Scientist: The target is a gene transfer agent family protein from Candidatus Colimorpha enterica: MTAADTKGLEIPDCVIPLCINGKEFRLYATSGLSDTLVALAEEAVRLSVLTKDGNRSSVTVKFLERAIDGILGDGAVDGIFGEREPDICGLCDIVTYIAAEFADYGKMRLDRMARIGGDAE

The starting nanobody is: QVQLQESGGGLVQAGGSLRLSCAASGSISSSNAVGWYRQAPGKQREFVAISVDDETAYAGSVKGRFTISRDNAKNTVYLQMNSLEPEDTAVYYCNVWTRNGNYWGQGTQVTVSA

Predicted complex (target, then binder):
């Protein structure tokens, strides 16, 4: 086998396909994404605890919506929820799903790299 | 990457006022969540105020006394602090959320004397 014969190799190294409520998204796996997801989760918890008044849910929902739209693209939350109002539980589930898929992507890349290093062909 | 620079801190007597500013090196809009946090010695950093999509929220201890605002044309976030109390003494940090990440300033000291 030669490198020229395998020109069909596509490197999806920057894009992780996601499916949320039947909607497809492309998650760009940038170097800052991990830190962003951790900080997002920490801030959402902080806002929920520290702003215990009724306003807590409105501000926390808007924060999560804008953060998720920043990660997945403008209009993503509206597309996922459709005509239903976003809620904190659903928004947190989206963040958790994104974090899990990103972590799985990283692990898959490390496993693949380890095999290439040990498995010269 | 966004850099944030706080200013406007200082020493003030109880009952006084201060206005903190936070200049951002990149563009910010109403859809970018901006906030103020503070940390007193030996304590965890605590929430003070947030603004996102023109909605605001405040910690109970500062509601009615502090006002978060922003001037997006100047990429600047403000915290107007009125009726200051010794318990408001802390390092105040601004925070901005962009699509590229969560960014913090280096902080500005506010000291309220009795």
């Amino acid at each position: 086998m030669t490198a020229a014969d395998t020109k069909g190799l596509e490197i999806p190294d920057c894009v992780i396909p996601l499916c949320i409520n039947g909607k497809e998204f492309r998650l760009y796996a940038t170097s800052g994404l991990s830190d962003t997801l951790v900080a997002l989760a920490e801030e959402a918890v902080r806002l929920s605890v520290l702003t215990k008044d009724g306003n807590r849910s409105s501000v926390t929902v808007k924060f999560l919506e804008r953060a998720i739209d920043g990660i997945l693209g403008d209009g993503a939350v509206d597309g996922i929820f459709g005509e239903r109002e976003p809620d904190i539980c659903g928004l947190c589930d989206i963040v958790t799903y994104i974090a899990a898929e990103f972590a799985d992507y990283g692990k898959m890349r490390l496993d693949r790299m380890a095999r290439i290093g040990g498995d010269a062909e | 990457q966004v850099q944030l620079q706080e200013s406007g801190g200082g020493l003030v007597q109880a009952g006084g006022s201060l206005r903190l500013s936070c200049a951002a090196s990149g563009s910010i809009s109403s859809s970018n969540a901006v906030g103020w946090y503070r940390q007193a010695p030996g304590k965890q950093r605590e929430f003070v105020a947030i603004s996102v999509d023109d909605e605001t929220a405040y910690a109970g201890s500062v509601k009615g006394r502090f006002t978060i605002s922003r001037d997006n044309a100047k990429n600047t976030v403000y915290l107007q602090m009125n009726s200051l109390e010794p318990e408001d003494t802390a390092v105040y940090y601004c925070n901005v959320w962009t699509r590229n990440g969560n960014y913090w300033g280096q902080g500005t000291q506010v000291t309220v004397s009795a």

Colleague: None of these binders has been made or tested, so all structures and outcomes are predictions.

Scientist: Numbering each chain sequentially, what does the binder edit E55->P do?

Colleague: E55, in CDR2, only grazes the target's S58 and K62. The modelled interaction gets weaker, so the starting design remains the current lead. Proline does rest against target V59 and K62, but its rigid backbone, or the loss of negative charge near that lysine, may cost more than the contact gains.

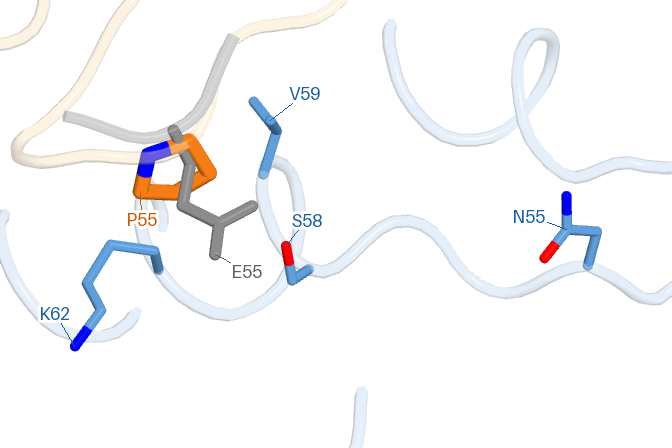
E55->P near target N55, S58, V59 and K62, with the old side chain gray, the new one orange and target residues blue. Throughout, dashed lines are the polar contacts of just the one model drawn; the text counts only contacts that most of the models share.

Scientist: What about D53->N, in the same loop?

Colleague: Binder D53 lies against target K62 and R66, forming a salt bridge with the arginine. This variant scores far below the current lead and has no reliable predicted placement. Asparagine is nearly the same shape as aspartate but neutral, which suggests that the charge matters beside these basic residues.

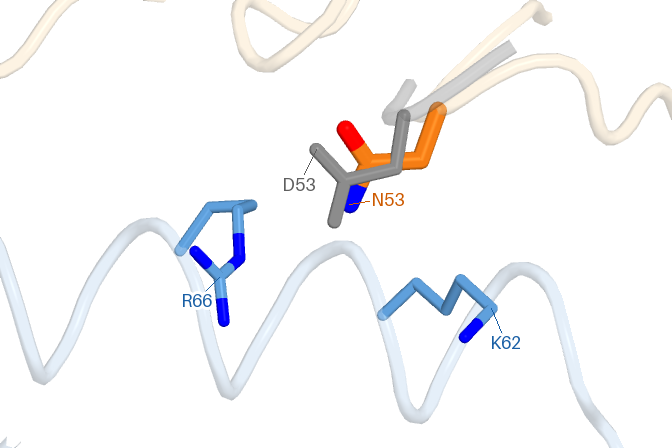
D53->N beside target K62 and R66.

Scientist: And W97->I, in CDR3?

Colleague: The tryptophan covers target A39, L40, E43 and F63. With isoleucine the modelled interaction gets stronger, and this becomes the current lead. I97 keeps A39 and F63, while binder T98 gains a backbone hydrogen bond to target T36, and binder I50 and E55 reach target E43 and V59, respectively. A smaller hydrophobic side chain probably lets the surrounding loops settle closer.

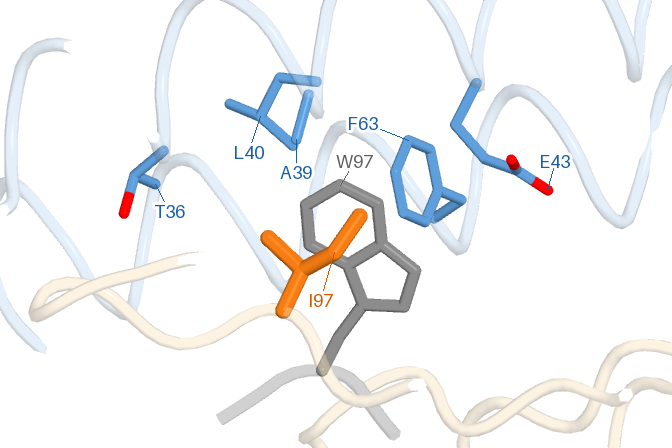
W97->I among target T36, A39, L40, E43 and F63.

Scientist: How does D53->G + Y58->L + G101->L fare?

Colleague: In CDR2, D53 contacts target K62 and pairs with R66, while Y58 has no lasting contact. In CDR3, G101 makes a backbone hydrogen bond to target T36. The combination scores far below the current lead, with no dependable bound arrangement. Losing the aspartate again is a plausible cause, but the edits cannot be separated.

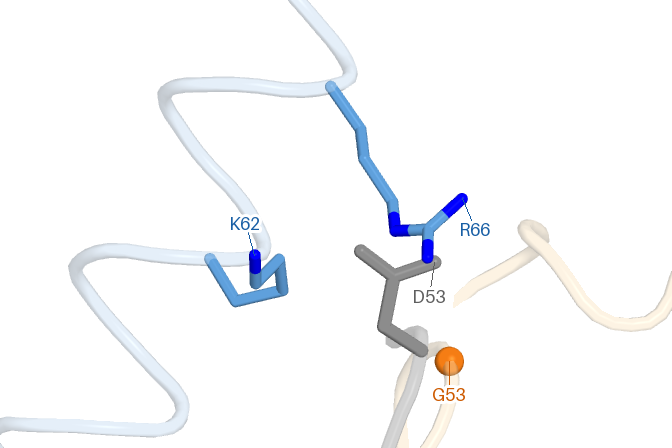
D53->G with target K62 and R66.

Scientist: What happens with N100->V?

Colleague: This CDR3 asparagine just brushes target T30, G32 and T36. The modelled interaction becomes much weaker, and the binder's position is uncertain. Such light contacts don't explain the drop; perhaps branched valine disfavors a loop shape that asparagine allows.

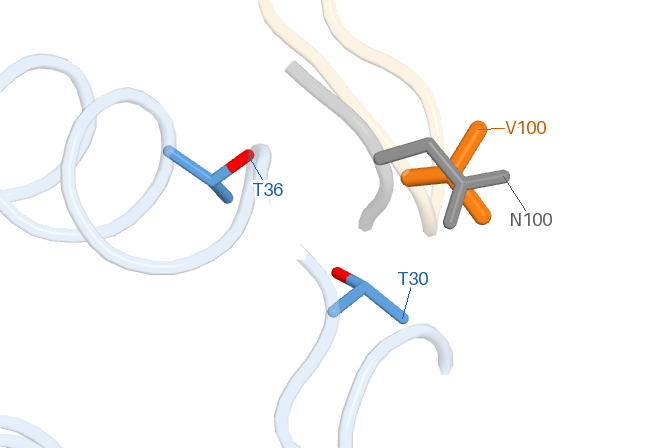
N100->V laid onto the earlier design's pose, near target T30 and T36.

Scientist: Back in CDR2, what about A57->K?

Colleague: The alanine sits against target V59. Lysine scores far below the current lead and leaves no trustworthy complex to inspect. A long, positively charged side chain may simply not fit where a methyl group meets a valine.

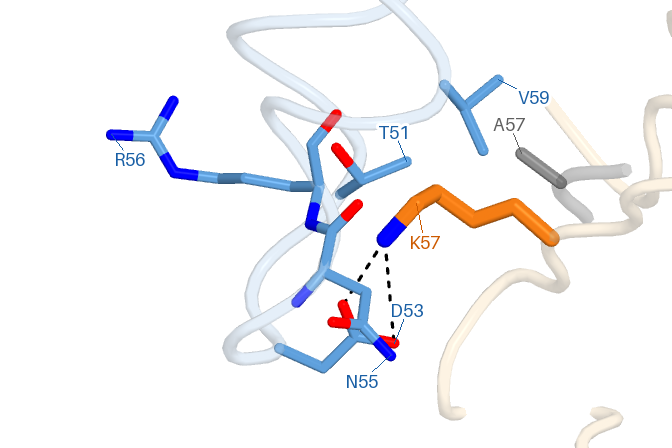
A57->K near target T51, D53, N55, R56 and V59.

Scientist: And V52->T?

Colleague: V52, also in CDR2, nestles against target K62, F63 and R66. The modelled interaction gets far weaker, with no convincing docked arrangement. Threonine keeps valine's shape but swaps a methyl for a hydroxyl, which is probably costly to bury against the phenylalanine ring and the hydrocarbon stems of lysine and arginine.

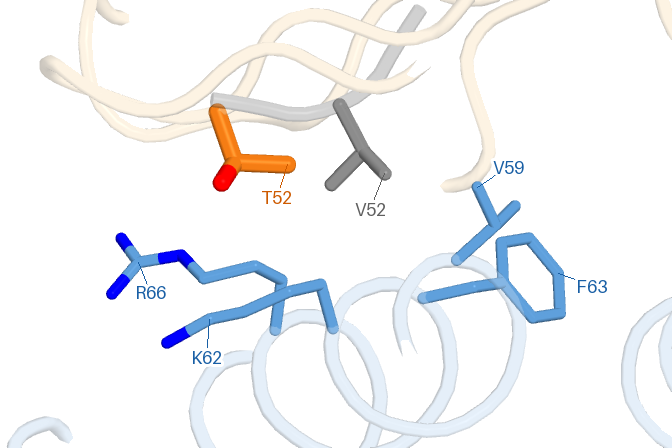
V52->T among target V59, K62, F63 and R66.

Scientist: What does R99->P do in CDR3?

Colleague: The arginine leans on target G70 and I71. This variant scores above the current lead and replaces it, so P99 is carried forward with I97. Proline touches the same residues, so the contacts alone don't explain the gain. It may stiffen the loop in a useful shape while supplying the nonpolar surface this patch needs.

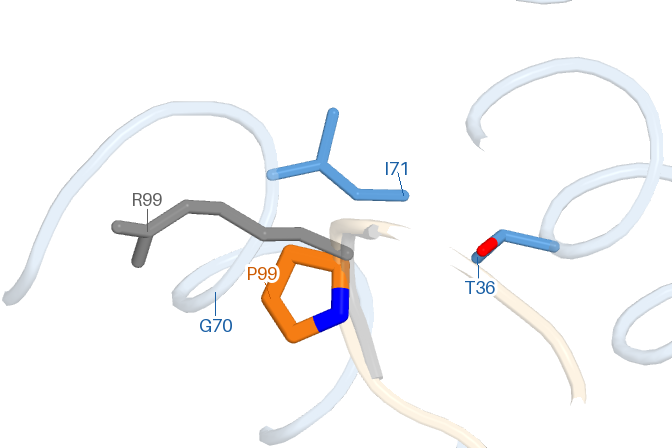
R99->P with target T36, G70 and I71.

Scientist: In CDR1, how about S31->N + N32->I + A33->G?

Colleague: Binder S31 touches target R66, N32 has no consistent partner, and A33 touches target F63. Together the edits strengthen the modelled interaction, and all three enter the current lead. I32 now fits against target L40, F63, R66 and A67, while G33 has no stable contact. Binder N31 and S29 form backbone hydrogen bonds to R66. Elsewhere, binder N100 hydrogen-bonds to target T30 and V52 reaches target V59, though I50 loses target L47. Filling a hydrophobic patch with isoleucine is a likely contributor, but this variant doesn't isolate it.

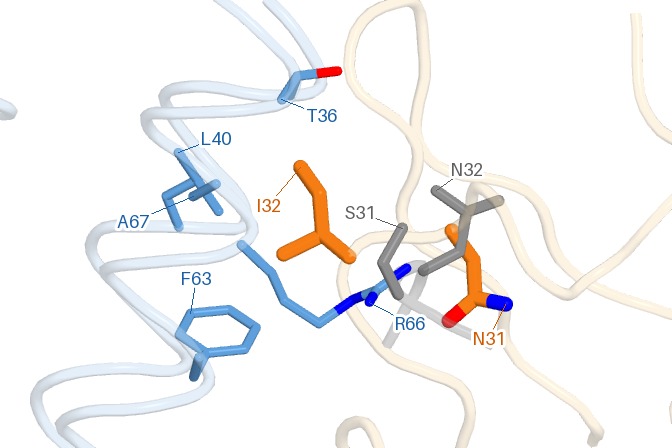
N32->I and S31->N near target T36, L40, F63, R66 and A67.

Scientist: What comes of N102->H?

Colleague: N102, in CDR3, lies against target D35 and A39. Histidine scores about level with the current lead and is not kept. It holds the same contacts, although binder I50 loses target E43. This site seems to accept either polar side chain.

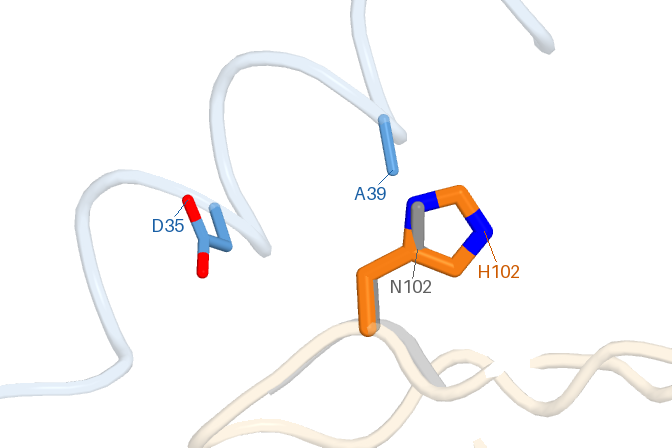
N102->H beside target D35 and A39.

Scientist: And I50->T, in CDR2?

Colleague: The isoleucine contacts target E43 and F63. The modelled interaction is essentially unchanged, and I50 stays. Threonine only skims target E43 and L47; binder I97 picks up E43, and S29 loses its bond to target R66. The packing at position 50 appears more dispensable than that at 52.

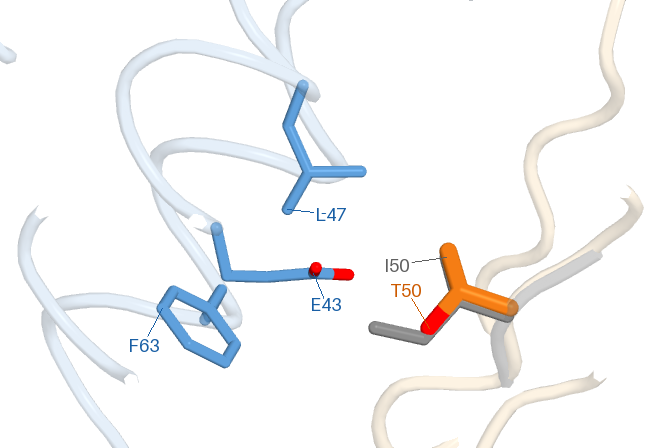
I50->T with target E43, L47 and F63.

Scientist: How does S29->D + N31->G + G101->R compare?

Colleague: All three original residues make backbone hydrogen bonds: S29 and N31 from CDR1 to target R66, and G101 from CDR3 to target T36. The variant scores below the current lead. Those bonds survive, and R101 adds a hydrogen bond to the target's S31 and contact with its G32, but binder N100 loses its bond to target T30. Adding or removing glycine may disturb the loops, though no single edit can be blamed.

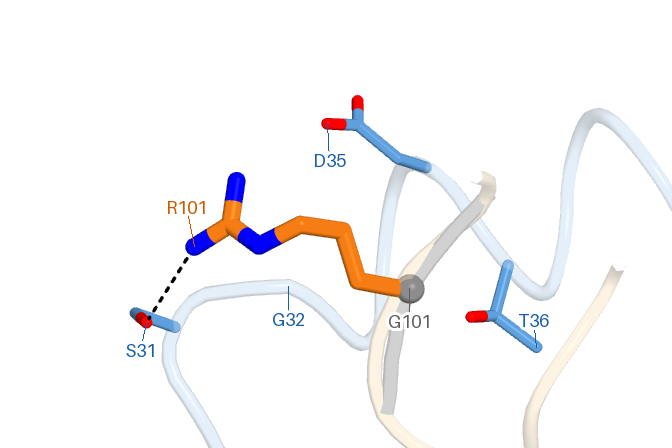
G101->R near target S31, G32, D35 and T36.

Scientist: What about A59->T?

Colleague: This CDR2 alanine makes only glancing contact with target L50. The variant scores about the same, so the current lead stands. Threonine lightly touches the target's L50 and D53, probably too peripherally to matter.

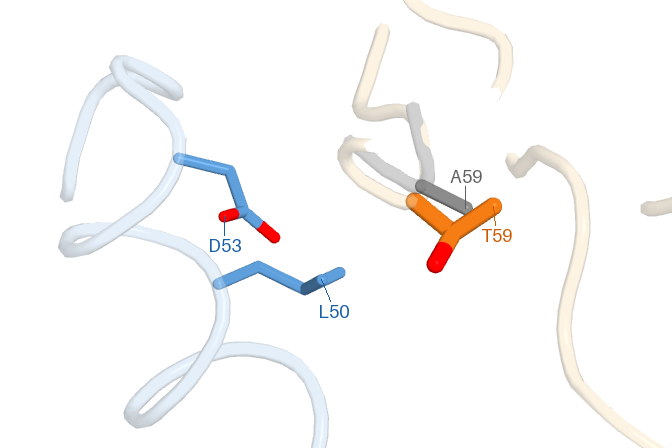
A59->T beside target L50 and D53.

Scientist: And N31->I on its own?

Colleague: N31 has that backbone hydrogen bond to target R66. The modelled interaction holds steady, and asparagine is retained. Isoleucine makes the same bond, though binder V52 loses target V59. A contact made through the backbone plausibly depends little on the side chain.

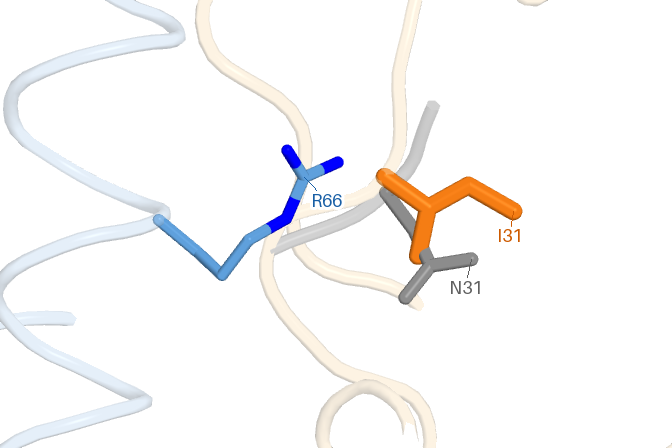
N31->I with target R66.

Scientist: What is the effect of E55->N + I97->Y + G101->H?

Colleague: In the current lead, binder E55 hydrogen-bonds to target S58 and lies against S58, V59 and K62. I97 contacts target A39 and F63, and G101 bonds to target T36. The modelled interaction gets much weaker. The new asparagine keeps only V59, tyrosine trades A39 for a hydrogen bond to target E43 while keeping F63, and histidine hardly reaches T36.

Other contacts shift too: binder F47 and I50 gain target L47 and N100 bonds to T36, while binder S29, V52 and A57 lose target R66, V59 and N55, respectively. Renewed bulk at 97 would fit the tryptophan result, but the other edits may share responsibility.

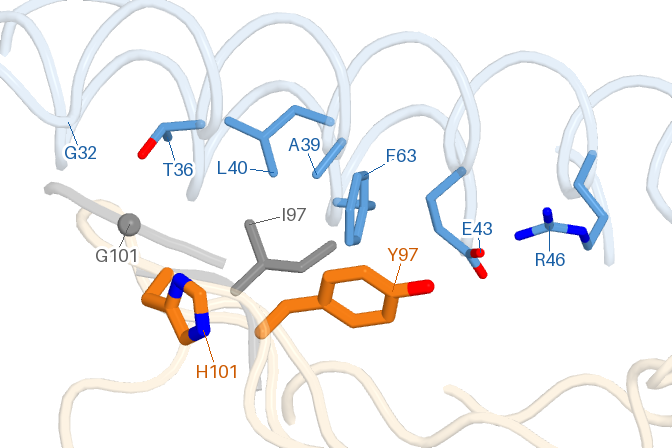
I97->Y and G101->H among target G32, T36, A39, L40, E43, R46 and F63.

Scientist: What does I97->V do?

Colleague: Isoleucine spans target A39 and F63. Valine scores below it and is not adopted. It keeps A39 but loses F63, and binder V52, E55 and A57 lose contact with target V59, S58 and N55, respectively. Position 97 seems to have a preferred size, with valine too short and tryptophan too bulky.

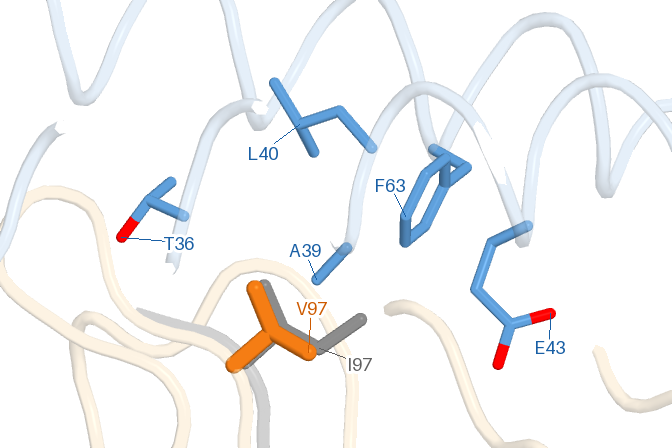
I97->V among target T36, A39, L40, E43 and F63.

Scientist: And I32->Y, in CDR1?

Colleague: I32 sits against target L40, F63, R66 and A67. Tyrosine scores far below the current lead. It leaves L40, F63 and R66, lying against A67 and G70 and hydrogen-bonding to the A67 backbone. Binder S29 and N31 lose their bonds to R66, and V52 loses target V59, although I50 and I97 gain contacts. The ring is probably too large for the site and displaces CDR1.

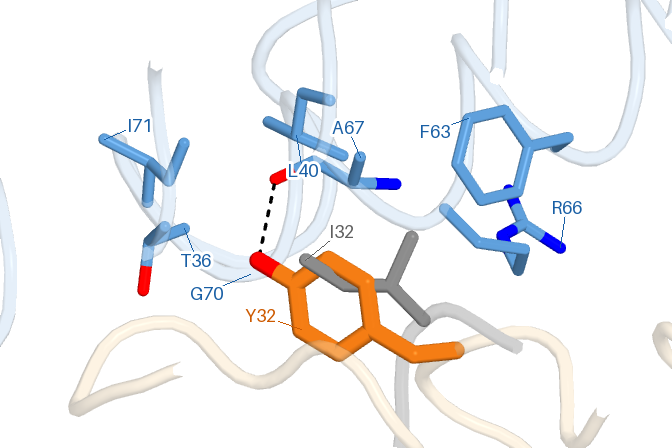
I32->Y near target T36, L40, F63, R66, A67, G70 and I71.

Scientist: Which design comes out best overall?

Colleague: The one carrying S31->N + N32->I + A33->G + W97->I + R99->P, whose modelled interaction is far stronger than the starting design's, with a confidently predicted interface: QVQLQESGGGLVQAGGSLRLSCAASGSISSNIGVGWYRQAPGKQREFVAISVDDETAYAGSVKGRFTISRDNAKNTVYLQMNSLEPEDTAVYYCNVITPNGNYWGQGTQVTVSA

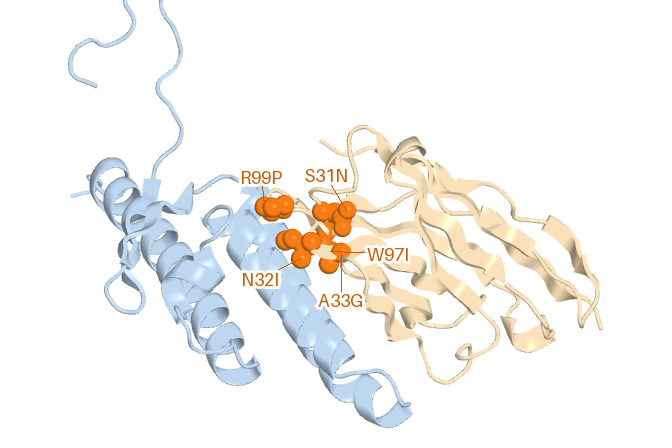
The final complex, with the target pale blue, the binder pale orange and side chains that differ from the start as orange spheres.

Scientist: So what does this target want from a binder?

Colleague: The predictions favor medium-sized, branched hydrophobic side chains around target F63: isoleucine at binder positions 32 and 97, and valine at 52. They favor acidic CDR2 residues beside the target's basic ones: in the best design, binder D53 rests on R66, D54 forms a salt bridge with K62, and E55 touches K62 while hydrogen-bonding to S58. Proline suits binder position 99 against target G70 and I71, and backbone hydrogen bonds tie CDR1 to target R66 and CDR3 to target T36.

Binder positions 31, 50, 59 and 102 tolerate the single edits tried. The predictions argue against aromatic bulk at 32 or 97, shortening 97 to valine, a hydroxyl at 52, neutralizing 53, proline at 55, lysine in place of the small A57, and valine in place of the polar N100.